User: What surface does this nanobody cover on its target, a DUF4375 domain-containing protein from Aquimarina?

Target: MSISDLDQKWFDFTGQYVDKLNQNNGDWSQLTKEEQELAALWRLEMDVHNGGFLQFFTNWGIDCYEHAIRCLKKIGAKKSLDIIRSSFTVIDKYKEDKRLKAYFDLYKLISEDDHTQLDLLDNQYWELPDNIQELTFRVYQVR

Starting nanobody: QVQLQESGGGLVQAGGSLRLSCAASGNTFDINRMGWYRQAPGKEREFVAAIKEDGRAYYADSVKGRFTISRDNAKNTVYLQMNSLKPEDTAVYYCASGSLLYWGQGTQVTVSS

This is the structural model for those sequences.
Amino acid sequence: MSISDLDQKWFDFTGQYVDKLNQNNGDWSQLTKEEQELAALWRLEMDVHNGGFLQFFTNWGIDCYEHAIRCLKKIGAKKSLDIIRSSFTVIDKYKEDKRLKAYFDLYKLISEDDHTQLDLLDNQYWELPDNIQELTFRVYQVR
Amino acid sequence: QVQLQESGGGLVQAGGSLRLSCAASGNTFDINRMGWYRQAPGKEREFVAAIKEDGRAYYADSVKGRFTISRDNAKNTVYLQMNSLKPEDTAVYYCASGSLLYWGQGTQVTVSS
Repeated sequence: MSISDLDQKWFDFTGQYVDKLNQNNGDWSQLTKEEQELAALWRLEMDVHNGGFLQFFTNWGIDCYEHAIRCLKKIGAKKSLDIIRSSFTVIDKYKEDKRLKAYFDLYKLISEDDHTQLDLLDNQYWELPDNIQELTFRVYQVR
Repeated sequence: QVQLQESGGGLVQAGGSLRLSCAASGNTFDINRMGWYRQAPGKEREFVAAIKEDGRAYYADSVKGRFTISRDNAKNTVYLQMNSLKPEDTAVYYCASGSLLYWGQGTQVTVSS
């Protein structure tokens, strides 16, 4: 198996649930619990590796985060789970800021220190502390 | 889709240097971050370095001070300058898109003692 074969299969597998979510106009209630978990994990992996936790939260918000952490816990991705929880602690500081009309506003509101903190967490995640792809298939592929 | 093409691998003696290149073509939305990973036989893939579109770089501890990642955004190309090479740096080096959905074919780096 090439270095990318597992990633390719993983994106194909999880992506079908993102497609279902999109076909339902982003309504999480139209997905089963397991489908929510897999769709959210796809969004997390795509966005964090491409643009970091700030990209993830600004695009997908707290609902996606909650489904993603449920998935990470279920598959046993403990190091990744700790990192994303720390990133949420940074984002959560802004929940009562009246200038926050939509999560895209975080790009303008995030302090320099909080940007630096998120960057450090992005870097930790990019080191692939858990084998997310393998862990996912161990838990979900049986069906 | 993104296509990634690595070059610059080869055989080098310990203490030597190599420079790897990775050219990206196709859809450029998934290259805000680009990274280098490596895999030795029988081992899991290992992060080496990553660079954001704004030029900020991050390195694995095992290569800090010896490797330098850079990018030319006009060419969508990322470079890895590898100095003071050690036998433990022997691996296939892969360039990966930000999401890790797209990977190059890999380029062999062999460091002899």

Expert: It covers a mostly helical surface, with a polar patch at target H49 and N50, an acidic stretch through D119, D122 and E127, and hydrophobic spots at I3, F11, M46, W126 and L128. All three CDRs and part of the framework make contact. Numbering runs sequentially along each chain, with no antibody scheme. The structures and binding effects are all predictions, so experiments might disagree. Each variant is compared with the template, the best design so far.

User: What does Y58N do in the binder's CDR2?

Expert: Predicted affinity falls. Asparagine rests against target N123 as tyrosine does, but probably offers too little surface to replace a ring. A new hydrogen bond from binder W103 to target D7 does not rescue the variant.

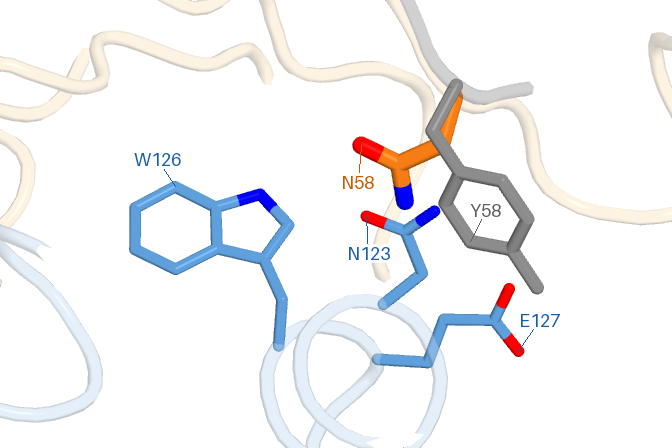
Y58N beside target N123, W126 and E127, with the old side chain gray, the new one orange and target residues blue. Only one of the repeated predictions is pictured each time, with dashes for its possible hydrogen bonds; the text follows the consensus of the predictions, so the two can differ.

User: And Y58H?

Expert: This mutation is expected to enhance affinity, and it joins the template. Histidine keeps the contact with target N123 and adds packing and a hydrogen bond with E127, suggesting that a compact polar ring suits this spot. Binder W103 also packs against target D7 and hydrogen-bonds to it, though that bond appears with Y58N too.

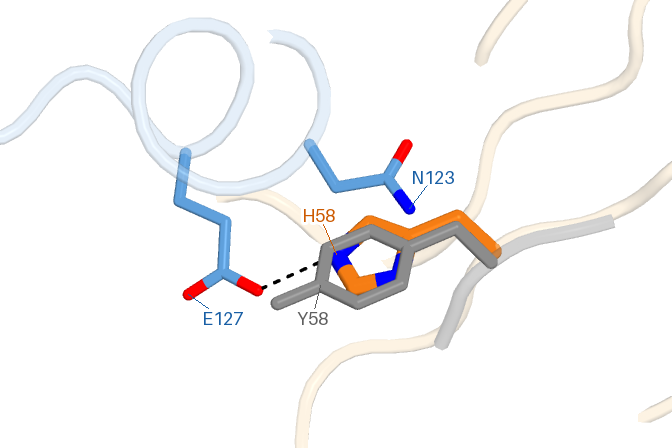
Y58H with target N123 and E127.

User: What about R33F in CDR1?

Expert: It scores below the template. Arginine donates a hydrogen bond to the backbone of target H49 and lies against W126. Phenylalanine touches target H49, N50 and W126 but cannot make that bond, and a backbone hydrogen bond between binder G98 and target N50 also disappears.

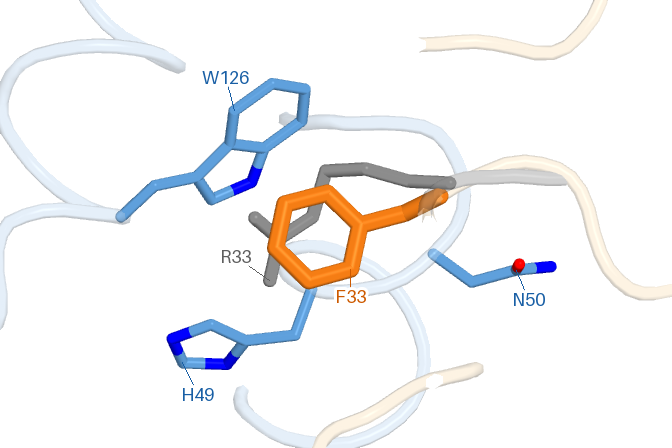
R33F with target H49, N50 and W126.

User: How does R33Y fare?

Expert: It underperforms in silico. Tyrosine sits against target H49 and W126, and its backbone bonds to that of N50. Despite its hydroxyl, it does not reproduce arginine's hydrogen bond to H49.

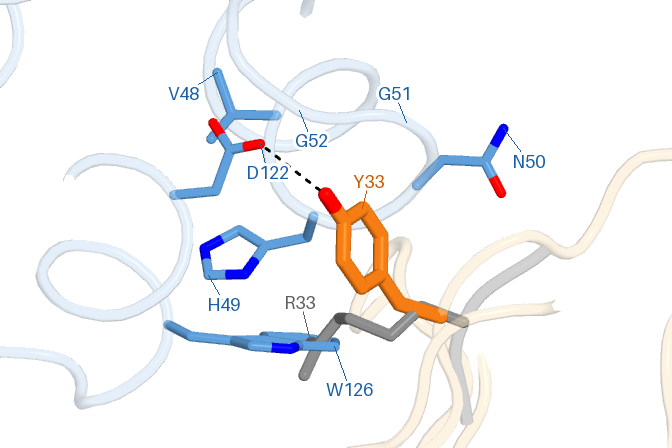
R33Y among target H49, N50, D122 and W126.

User: And R33Q?

Expert: Predicted affinity drops. Glutamine preserves both the bond to target H49 and the contact with W126, while the backbones of binder Q33 and D30 gain bonds to target N50. These contacts do not explain the loss, so arginine's positive charge may matter.

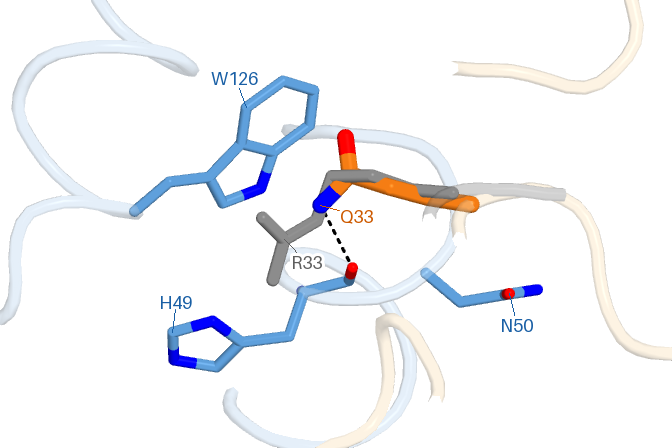
R33Q beside target H49, N50 and W126.

User: What happens with L100I in CDR3?

Expert: Predicted affinity rises, making Y58H+L100I the template. Leucine touches target H49, whereas isoleucine meets W10 and Q133. Binder D30 gains a backbone hydrogen bond to target N50, while binder R45 loses its bond to target Q133 and binder W103 leaves target S4. Branching closer to the backbone may fit better here, but so many shifts leave the cause uncertain.

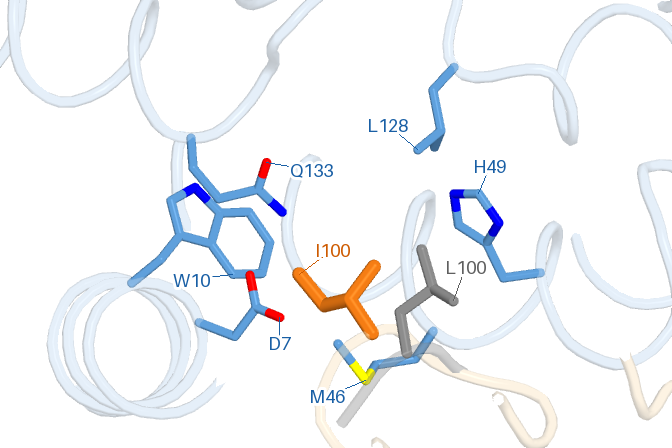
L100I among target W10, H49, L128 and Q133.

User: What does R33L do on this template?

Expert: It scores far below it. Here arginine lies against target N50 and W126, with a backbone bond to N50. Leucine retains these and adds contact with H49 and further bonding to N50, while binder I100 trades target W10 and Q133 for F11. The local contacts hardly account for so large a fall, again suggesting a role for charge.

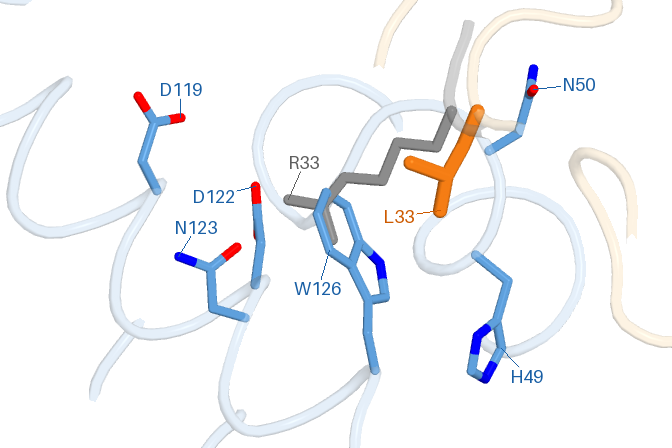
R33L with target H49, N50, D122 and W126.

User: And I31L, nearby in CDR1?

Expert: Predicted affinity is about the same, so the template stays. Either side chain only grazes target N50, which probably leaves little for a change of shape to affect.

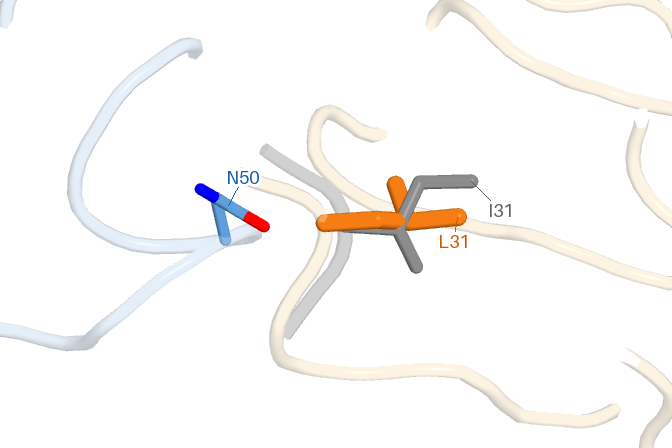
I31L beside target N50.

User: How does R33Y behave with L100I present?

Expert: It is expected to reduce affinity sharply. Tyrosine keeps arginine's contacts with target N50 and W126 and adds H49. Elsewhere, among other shifts, binder F47 loses target W126 and binder I100 loses target Q133. On either template, a ring seems a poor substitute for arginine.

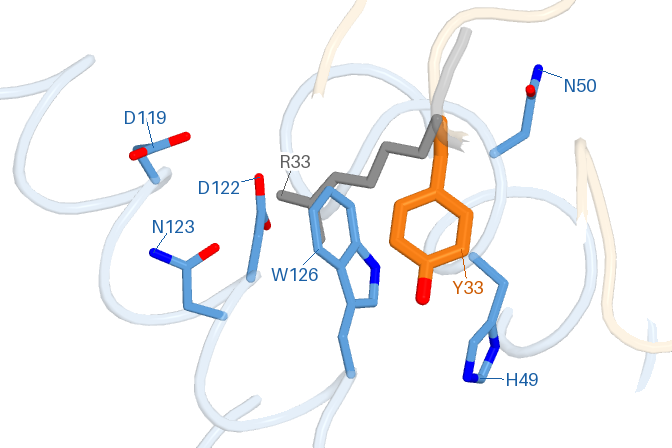
R33Y near target H49, N50, D119, D122 and W126.

User: What about L101I in CDR3?

Expert: It scores level with the template and is not kept. Both isomers nestle against target F11, which appears to accept either shape. Binder F47 loses its contact with target W126 at no evident net cost.

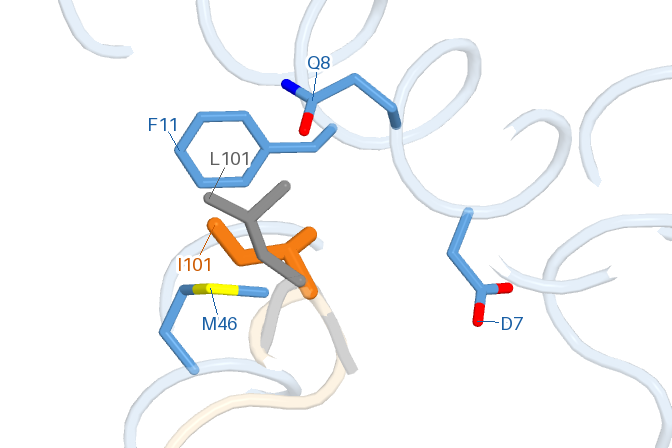
L101I with target D7, Q8, F11 and M46.

User: And R56Y in CDR2?

Expert: Predicted affinity holds steady, and arginine stays. Its salt bridge to target D119 gives way to tyrosine packing on D119 and a hydrogen bond to N123, so this charge pair looks dispensable.

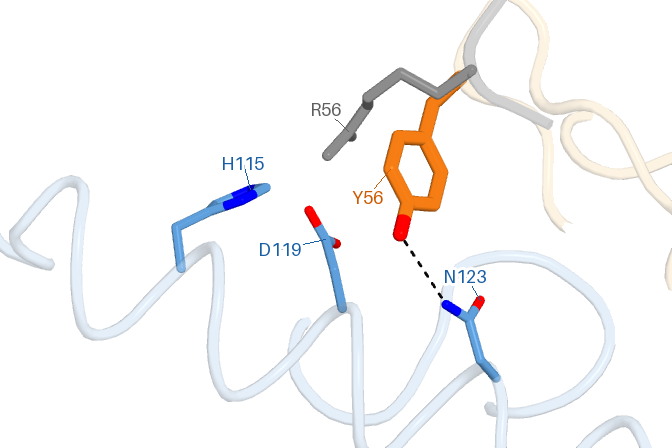
R56Y beside target H115, D119 and N123.

User: What does G35I do in CDR1?

Expert: It underperforms badly in silico. Glycine scarcely reaches target W126, while isoleucine presses against it. The backbone bonds from binder R33 and G98 to target N50 vanish, as does the contact of binder S99 with target M46, although binder I100 now reaches M46. The added bulk probably displaces the neighboring loops.

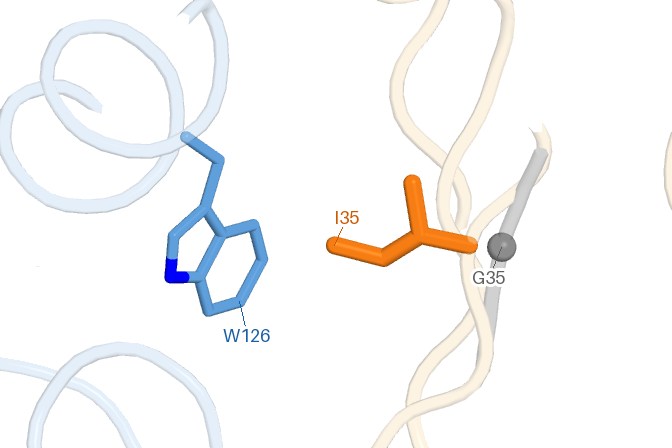
G35I next to target W126.

User: How about R56Q?

Expert: Little change in affinity is expected, and the template stands. Glutamine gives up the salt bridge and merely brushes target D119. Together with R56Y, this suggests that the side chain at binder position 56 contributes little.

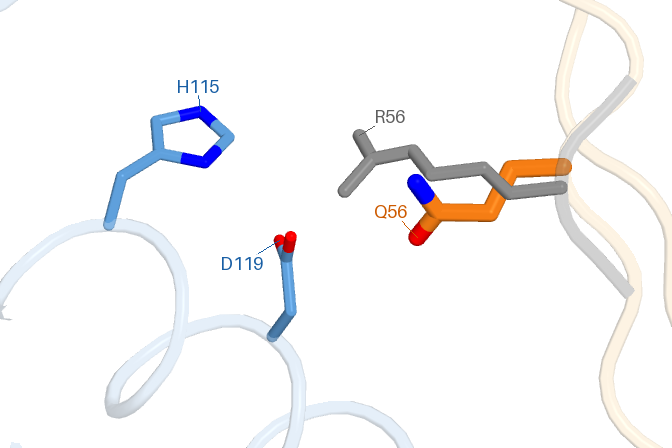
R56Q with target H115 and D119.

User: And R33E?

Expert: Predicted affinity falls steeply. The variant cannot be placed reliably on the target, so the fate of arginine's contacts with target N50 and W126 is unknown. Repulsion from target D119 and D122 is plausible, and a preference for positive charge would fit every substitution at this position.

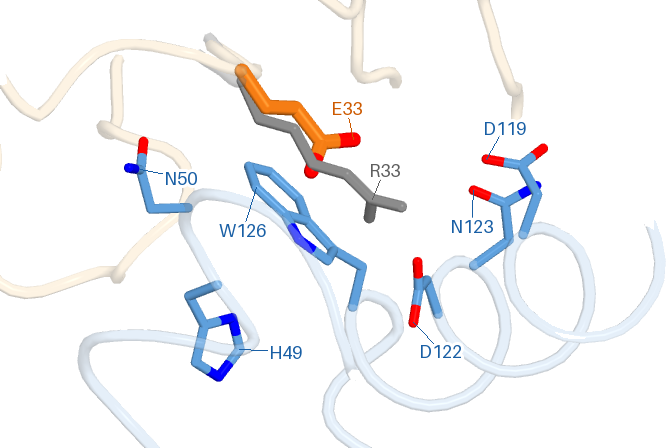
R33E laid onto the template's pose, near target H49, N50, D119, D122 and W126.

User: What does K52R do in CDR2?

Expert: It outperforms the template in silico by a wide margin and is kept. In the template, lysine forms a salt bridge with target D119 alone. Arginine bridges both D119 and D122, hydrogen-bonds to N123 and the D119 backbone, and lies against D119 and W126. Its broad, flat guanidinium group can engage several partners at once, which apparently outweighs losing the bond from binder G98 to target N50 and the contacts of binder I100 with target W10 and Q133.

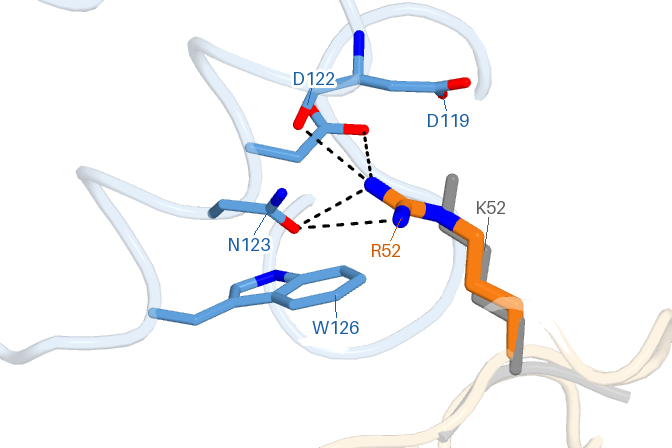
K52R among target D119, D122, N123 and W126.

User: Which design is best overall?

Expert: Y58H+L100I+K52R, which scores far above the starting nanobody and has a confidently predicted interface.

Final sequence: QVQLQESGGGLVQAGGSLRLSCAASGNTFDINRMGWYRQAPGKEREFVAAIREDGRAHYADSVKGRFTISRDNAKNTVYLQMNSLKPEDTAVYYCASGSILYWGQGTQVTVSS

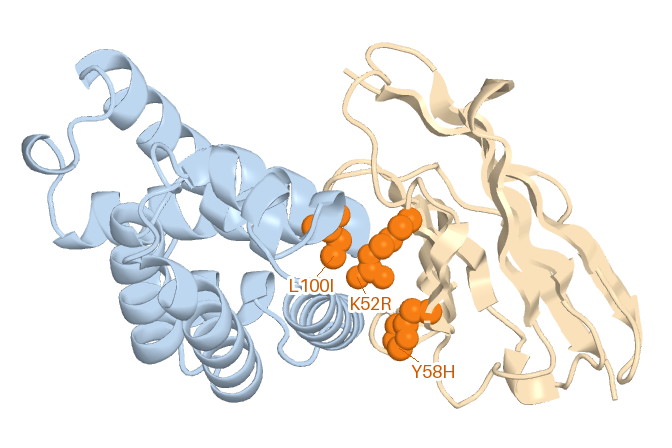
The final complex, with the target pale blue, the binder pale orange and the Y58H, L100I and K52R side chains as orange spheres.

User: What does this target want from a binder?

Expert: The predictions favor arginine at binder position 52, facing target D119 and D122, and at position 33, against target H49, N50 and W126. They also favor histidine at binder position 58, bonding to target E127, and isoleucine at 100, which finally rests on target H49 and L128. Binder position 101 covers target F11 with either leucine or isoleucine, and positions 31 and 56 tolerate the substitutions tried. Framework residues Y37, R45, F47 and W103 also contact the target, though no mutation tests their importance.

The changes to avoid, according to the predictions, are a neutral or acidic residue at binder position 33, asparagine at 58, and bulk at 35, where glycine seems to leave room for target W126.